# Fitting a nanobody to a RusA family endodeoxyribonuclease

How can one binder cover greasy helical side chains while also satisfying the charges and exposed loop backbone around them? That is the problem posed by this site on a RusA family crossover junction endodeoxyribonuclease from Coriobacteriia. All structures and binding outcomes here are a model's predictions, not measurements.

Target: MRARMVIPGRMPGLNDYVRAERSNRFAASKMKKQQTERAGIAAVEQRMPSFNGRVEIIFTWVEENRRRDMDNVAFAKKFILDGLVRAGVILDDTPRYVAGLADRFDYDKQHPRIEVEVRTA

Starting nanobody: QVQLVESGGGLVQAGGSLRLSCAASGRILRIFVMGWYRQAPGKQRELVAAIINGDSTLYGDFVKGRFTISRGNAKNTVYLQMNSLSVEDTAVYYCAAQVPLSGRTEYDPEDTEQYWGQGTQVTVSS

Predicted structure:
């Protein structure tokens, strides 16, 4: 089984998250909640199925330019995994339920987005 | 057959509050997702808040802590408490529920039907 969703826009990266933690504890917590909800909303609106076995998840990070480093951008998978759990798409984001994670990168000045594919392992 | 009945909309001044309610009736063994969408003139329908599997809650970005979705006691009923309303919240609010065609416990969109209420108008005046 395989399913895809698209999260419009970009998410904060590692550098943004570190800055939020250093400013105050509530800023980072708020960021995590907001980005987790964005991913969960996309899953509900796009009717992502529930997977009951182990999955592989492929993230395609479509940035508007090449300014952010790949590891900085891909940090946001933390938020997306939590959102998939909250929306009931996967049971948990531990190795018991997630067999693999992969990142791909692309560029689109007009339509930055995150494409998320979930498939059975 | 499932029917959704909304109530609680109306006219309110900016800064005010409203509480929407929605009750689902019919042959319902389970509801995977129940919640609220809204649609303002000229805009696409957008998710406001949802309860998933009766447990998890999700809110649209624009909610910003102002709205709270909750379940009623043991009935297929949800409430949306809307506080600190602004003119940008003016829209028709629709209750929605995803109900499986069978007694299935796992969500599969091909075996699940989405039901909509008739919508209730919320108008926020400045």
């Amino acid at each position: 089984m395989r399913a895809r969703m698209v999260i419009p826009g970009r998410m904060p990266g590692l550098n943004d998250y570190v800055r939020a933690e250093r400013s105050n504890r509530f800023a980072a917590s708020k960021m995590k909640k907001q980005q987790t909800e964005r991913a969960g909303i996309a899953a509900v609106e796009q009717r992502m199925p529930s997977f009951n076995g182990r999955v592989e998840i492929i993230f395609t990070w479509v940035e508007e330019n090449r300014r952010r480093d790949m590891d900085n951008v891909a940090f946001a998978k933390k938020f997306i995994l939590d959102g998939l759990v909250r929306a009931g798409v996967i049971l948990d984001d531990t190795p018991r339920y997630v067999a693999g994670l992969a990142d791909r990168f692309d560029y689109d000045k007009q339509h930055p987005r995150i494409e998320v594919e979930v498939r059975t392992a | 057959q499932v029917q959704l009945v909304e109530s609680g909309g109306g006219l309110v001044q900016a800064g005010g509050s409203l509480r929407l309610s929605c009750a689902a009736s019919g042959r319902i063994l389970r509801i995977f997702v129940m919640g609220w969408y809204r649609q303002a003139p000229g805009k696409q329908r957008e998710l406001v808040a949802a309860i998933i599997n009766g447990d998890s809650t999700l809110y649209g970005d624009f909610v910003k802590g102002r709205f709270t979705i909750s379940r009623g006691n043991a009935k297929n009923t949800v409430y949306l408490q809307m506080n600190s309303l602004s003119v940008e919240d003016t829209a028709v609010y629709y209750c929605a529920a995803q109900v499986p065609l069978s007694g299935r416990t796992e969500y599969d969109p091909e075996d699940t039907e989405q039901y909509w209420g008739q919508g209730t108008q919320v108008t926020v005046s400045s």

Numbering runs sequentially along each chain, not by an antibody scheme, and residues belong to the binder unless assigned to the target. Each mutant is made from the working design, the best so far, which stays in place unless a replacement is named.

## 1. P100S and Y107R

Problem: Do P100S and Y107R leave the target bound more firmly than the working design does?

Solution: No, far less firmly, the model predicts. In CDR3, Y107 lies against target R47, M48 and P49, hydrogen-bonds to that arginine and pairs backbones with target S50, while P100 has no steady contact. The mutant cannot be placed reliably, and the pairing obscures each change's share.

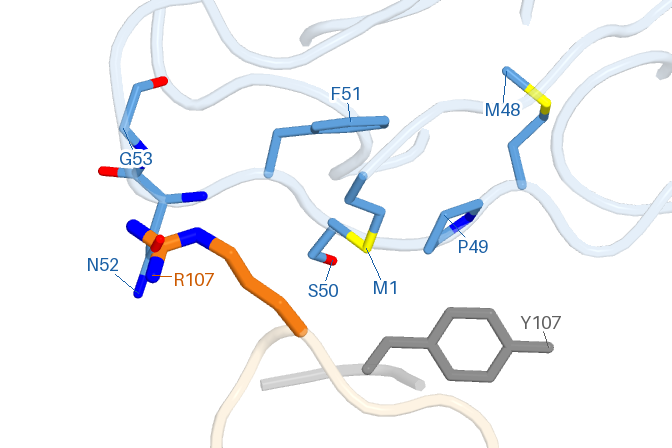
Y107R overlaid on the earlier pose, with the old side chain gray, the new one orange and target residues, including M48, P49 and S50, blue. Each close-up shows one of several predicted models, with close polar atoms joined by dashes; the text counts only contacts that most of the models share.

## 2. E106G and Y107H

Problem: Do E106G and Y107H leave binding intact?

Solution: No, they severely impair predicted binding, and no clear pose emerges. Glycine removes the side chain that touches and hydrogen-bonds to target N52, while histidine offers the target loop a smaller ring. Either could contribute.

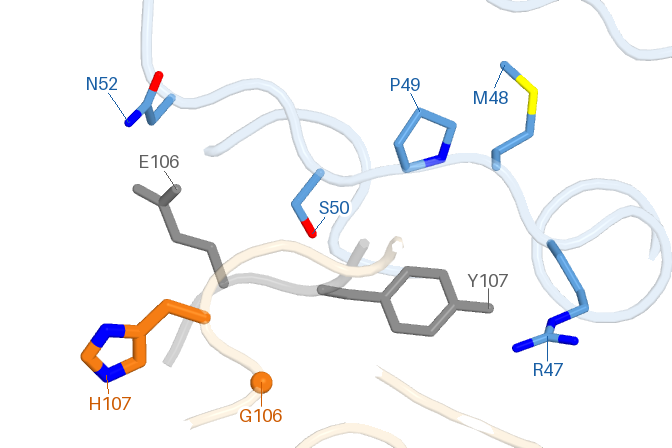
E106G and Y107H overlaid near target R47, P49 and N52.

## 3. Y107R

Problem: Good or bad for binding: Y107R alone?

Solution: Very bad, by prediction, with no dependable pose. In this working design, arginine apparently cannot replace the aromatic ring lying along target R47, M48 and P49.

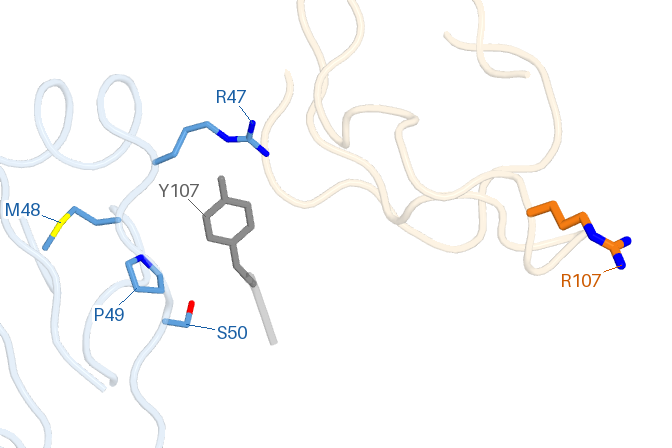
Y107R overlaid near target R47, M48, P49 and S50.

## 4. I52S

Problem: True or false: the I52S mutant would outperform the working design in binding.

Solution: False, it is predicted to underperform badly. I52 in CDR2 rests on target V44 and A87. Small, polar serine probably leaves that nonpolar patch uncovered, though the mutant's placement is uncertain.

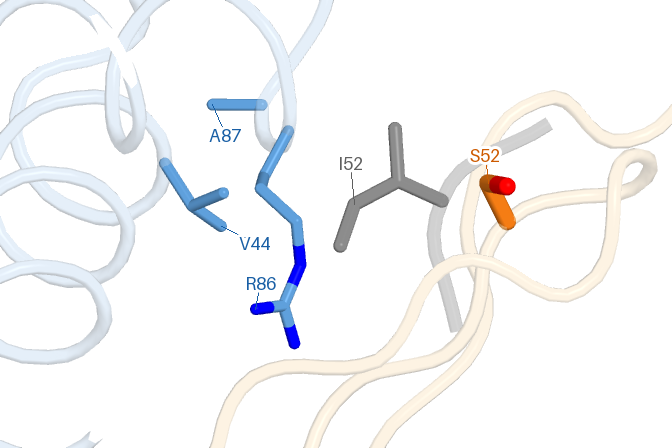
I52S overlaid near target V44, R86 and A87.

## 5. T112W

Problem: Does T112W strengthen, weaken or preserve binding?

Solution: It greatly weakens it, by the computed estimate. T112 in CDR3 makes a backbone hydrogen bond to target R47. Tryptophan could keep such a bond in principle, so its bulk may be distorting the loop, but there is no reliable pose to check.

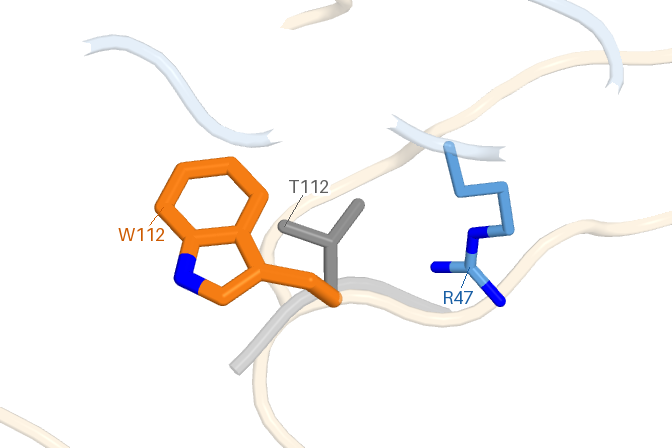
T112W overlaid near target R47.

## 6. Q98V and Q114Y

Problem: Do Q98V and Q114Y damage the interface?

Solution: Yes, predicted binding suffers heavily. Both CDR3 glutamines graze target R47, and Q98 also brushes target V44. With these less polar replacements no convincing pose remains, a loss that such faint contacts hardly explain.

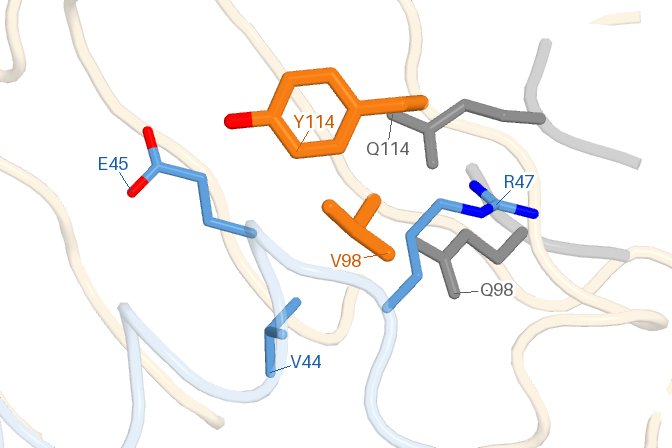
Q98V and Q114Y near target V44, E45 and R47.

## 7. P100E

Problem: Does P100E give a firmer hold on the target?

Solution: No, the modelled hold is far weaker and the pose uncertain. P100 has no lasting target partner, so contacts offer no explanation. CDR3 may depend on proline's rigidity or tolerate a charge here poorly.

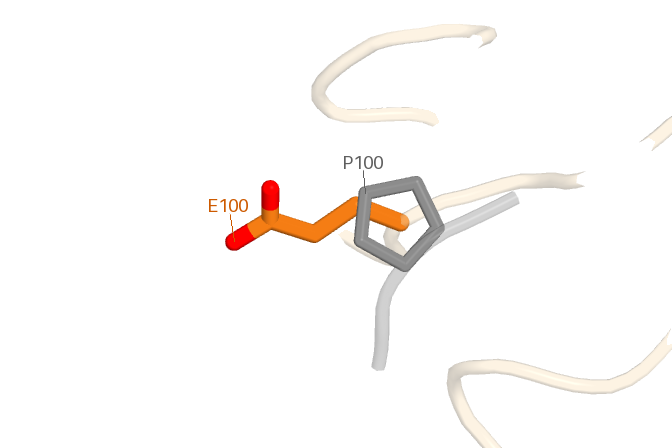
P100E overlaid on the earlier pose, with no target residue close enough to draw.

## 8. Q114E

Problem: Does Q114E leave binding intact?

Solution: No, it sharply impairs computed binding. Q114 only skims target R47, and although glutamate might attract that arginine, the mutant finds no settled pose. An opposite charge nearby is evidently not enough.

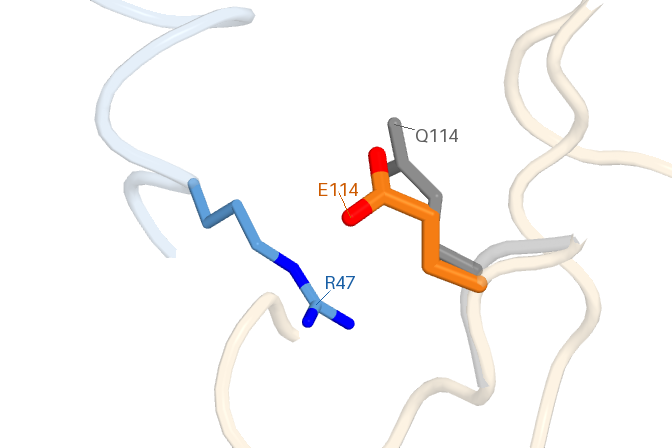
Q114E overlaid near target R47.

## 9. I52Q and L58T

Problem: Good or bad for binding: I52Q with L58T?

Solution: Very bad, the model says, and it cannot dock the mutant with confidence. I52 covers target V44 and A87, while L58, also in CDR2, nestles among target E37, G40, I41 and R86. The polar replacements probably erode this packing, in unknown proportions.

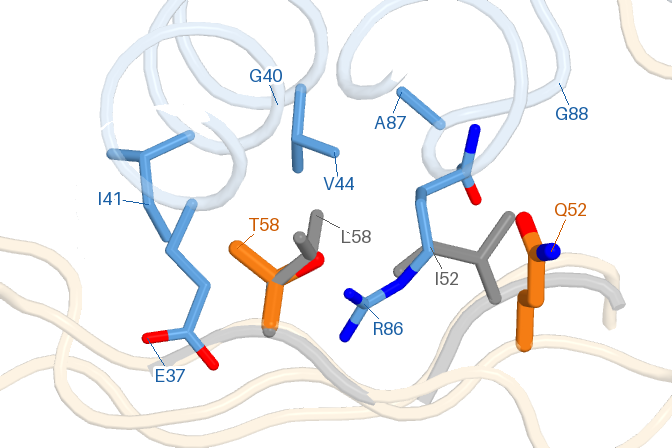
I52Q and L58T overlaid near target E37, I41, V44, R86 and A87.

## 10. Q114Y

Problem: True or false: Q114Y alone would outperform the working design.

Solution: False, its predicted binding falls far short, even without Q98V. The light touch on target R47 gives way to an unresolved pose. Since glutamate also fares poorly, glutamine's neutral amide may matter in ways the contacts do not reveal.

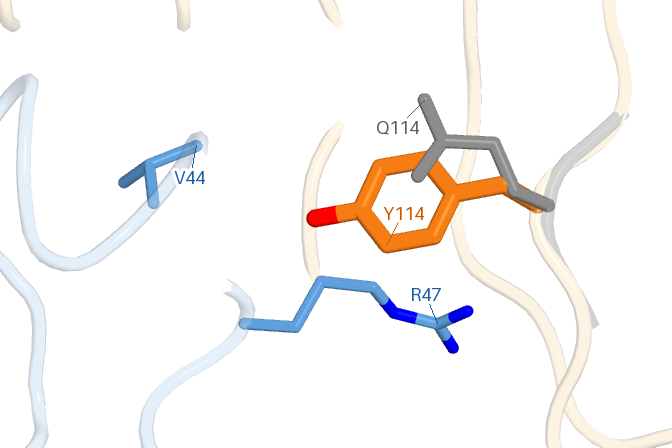
Q114Y overlaid near target V44 and R47.

## 11. L58E

Problem: What is your best estimate: does L58E strengthen, weaken or preserve binding?

Solution: It weakens predicted binding greatly, leaving no trustworthy pose. Leucine fits against target G40 and I41, between target E37 and R86. A carboxylate there probably pays for shedding water and approaching another acid, despite the nearby arginine.

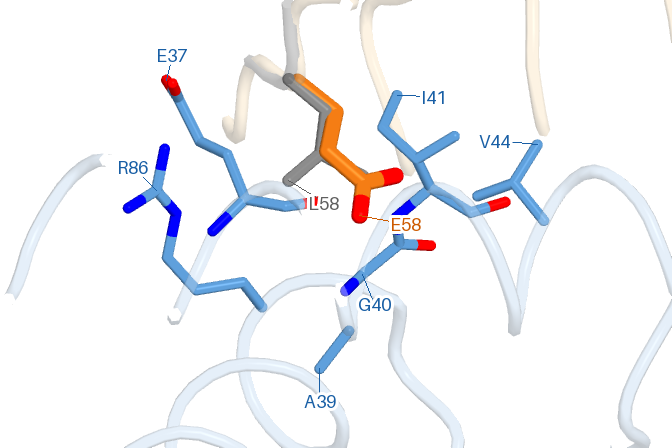
L58E overlaid near target E37, G40, I41 and R86.

## 12. Q98D

Problem: Does Q98D damage the interface?

Solution: No, it is predicted to benefit binding greatly, and this mutant becomes the working design. Glutamine brushes target V44 and R47, whereas aspartate brushes only the arginine, to which P109 loses its backbone hydrogen bond. These contacts do not explain so large a gain, though charge attraction to target R47 is plausible.

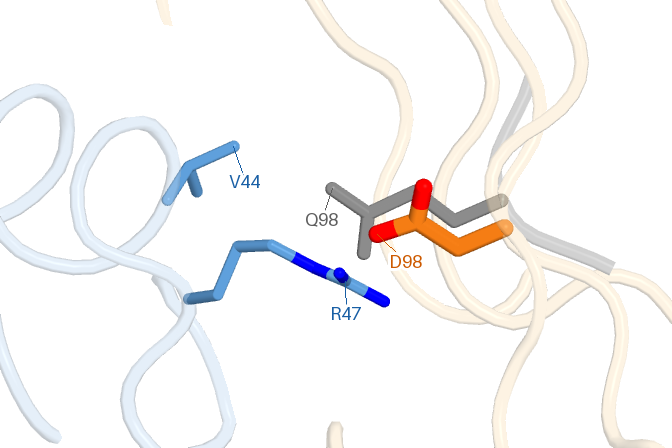
Q98D near target V44 and R47.

## 13. D55R and Y107R

Problem: Do D55R and Y107R leave the target bound more firmly than the working design does?

Solution: Yes, more firmly in the model, and both are carried forward with Q98D. Position 55 in CDR2 has no steady contact before or after, and R107 gives up tyrosine's hold on the target loop. Elsewhere, F32 in CDR1 settles onto target S50 and G88, S56 trades its hydrogen bond to target R86 for packing, and P109 leaves target R47.

The interface seems to rearrange. Y107R alone is harmful in the starting design, so its effect probably depends on its companions, and neither new change can take sole credit.

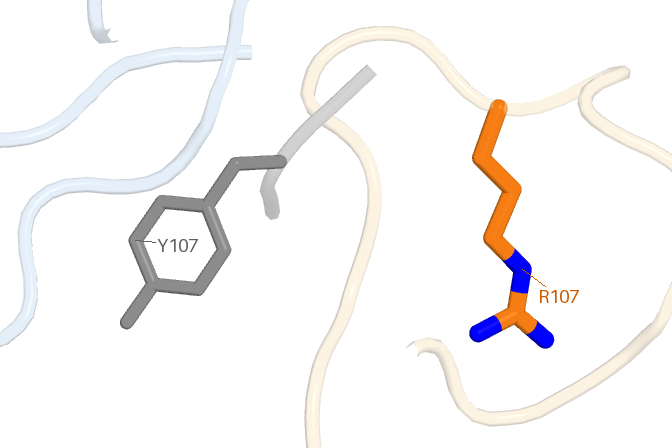
Y107R with the old binder laid onto the new pose and no target residue close enough to draw.

## 14. P100S and D108N

Problem: Do P100S and D108N leave binding intact?

Solution: No, they impair predicted binding. D108 in CDR3 sits against target F51, N52 and T120 and hydrogen-bonds to the backbone of target N52 and G53, whereas N108 merely grazes target M1 and P49. F32 loses its packing and P109 leaves target M1, although R107 gains bonds to the backbone of target M48 and S50.

A carboxylate may suit the loop's backbone NH groups better than an amide does. P100S, though still without steady contact, could also contribute.

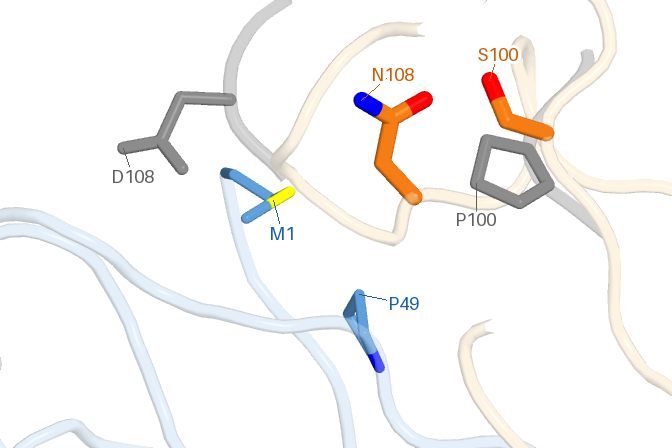
P100S and D108N with target M1 and P49, the old binder laid onto the new pose.

## 15. F32R and Y59R

Problem: Good or bad for binding: F32R with Y59R?

Solution: Neither, by prediction, so the changes are not kept. R32 retains contact with target S50 and adds hydrogen bonds to it and to the backbone of target A87 and G88. In CDR2, Y59's backbone bond to target E37 disappears, and R59 lies near the like charge of target K33. S56 returns from packing to hydrogen bonding with target R86. Gains and losses may cancel.

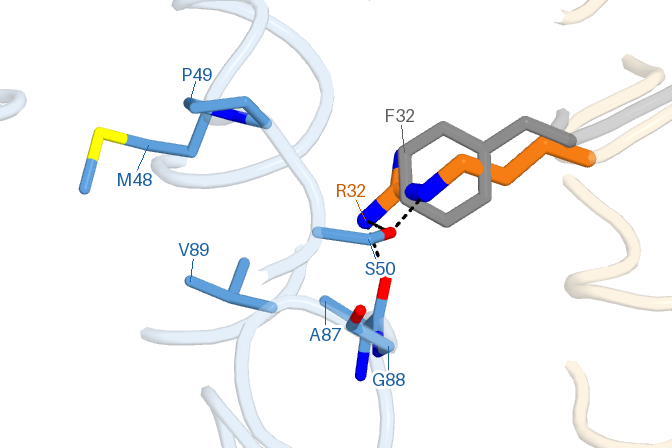
F32R near target S50, A87 and G88.

## 16. F32L and D98A

Problem: True or false: the mutant with F32L and D98A would outperform the working design.

Solution: False, it is expected to bind far worse and has no dependable pose. In the working design, D98 forms a salt bridge with target R47, which alanine cannot make. Leucine also removes the ring resting on target S50 and G88, so the blame cannot be assigned.

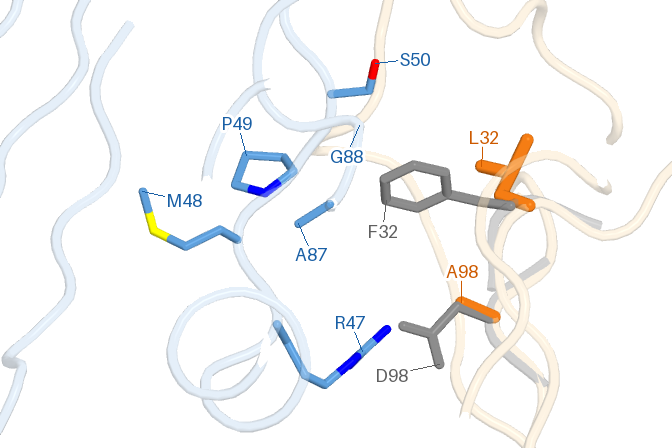
F32L and D98A overlaid near target R47, S50 and G88.

## The resulting design

The best design overall is mutant 13, carrying D55R, Q98D and Y107R. It is predicted to bind far better than the start, through a confidently modelled interface.

Final nanobody: QVQLVESGGGLVQAGGSLRLSCAASGRILRIFVMGWYRQAPGKQRELVAAIINGRSTLYGDFVKGRFTISRGNAKNTVYLQMNSLSVEDTAVYYCAADVPLSGRTERDPEDTEQYWGQGTQVTVSS

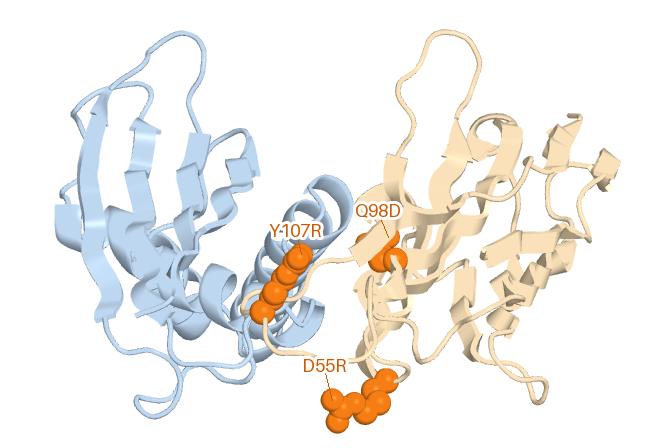
The whole complex, with the target pale blue, the binder pale orange and the D55R, Q98D and Y107R side chains as orange spheres.

## What does this target want from a binder?

On the target's helices, the predictions favor nonpolar side chains: I52 on target A87, and L58 between target E37 and R86. Framework L47, never varied, covers target I41, V44 and E45, while T57 and Y59 add backbone hydrogen bonds.

Along the target's loops, they favor precisely placed short acids: D98 facing target R47 and, probably, D108 against the backbone of target N52 and G53. P109 and E110 line the same stretch, and T112 and Q114 meet target R47. F32 rests on target S50 and G88, where arginine is tolerated, at least alongside Y59R.

Judging from changes to the starting design, the predictions disfavor serine at binder position 52, glutamate at 58, 100 or 114, tryptophan at 112 and tyrosine at 114. Position 107 depends on context: tyrosine is favored at the start, and arginine succeeds only in designs that also carry D98 and R55.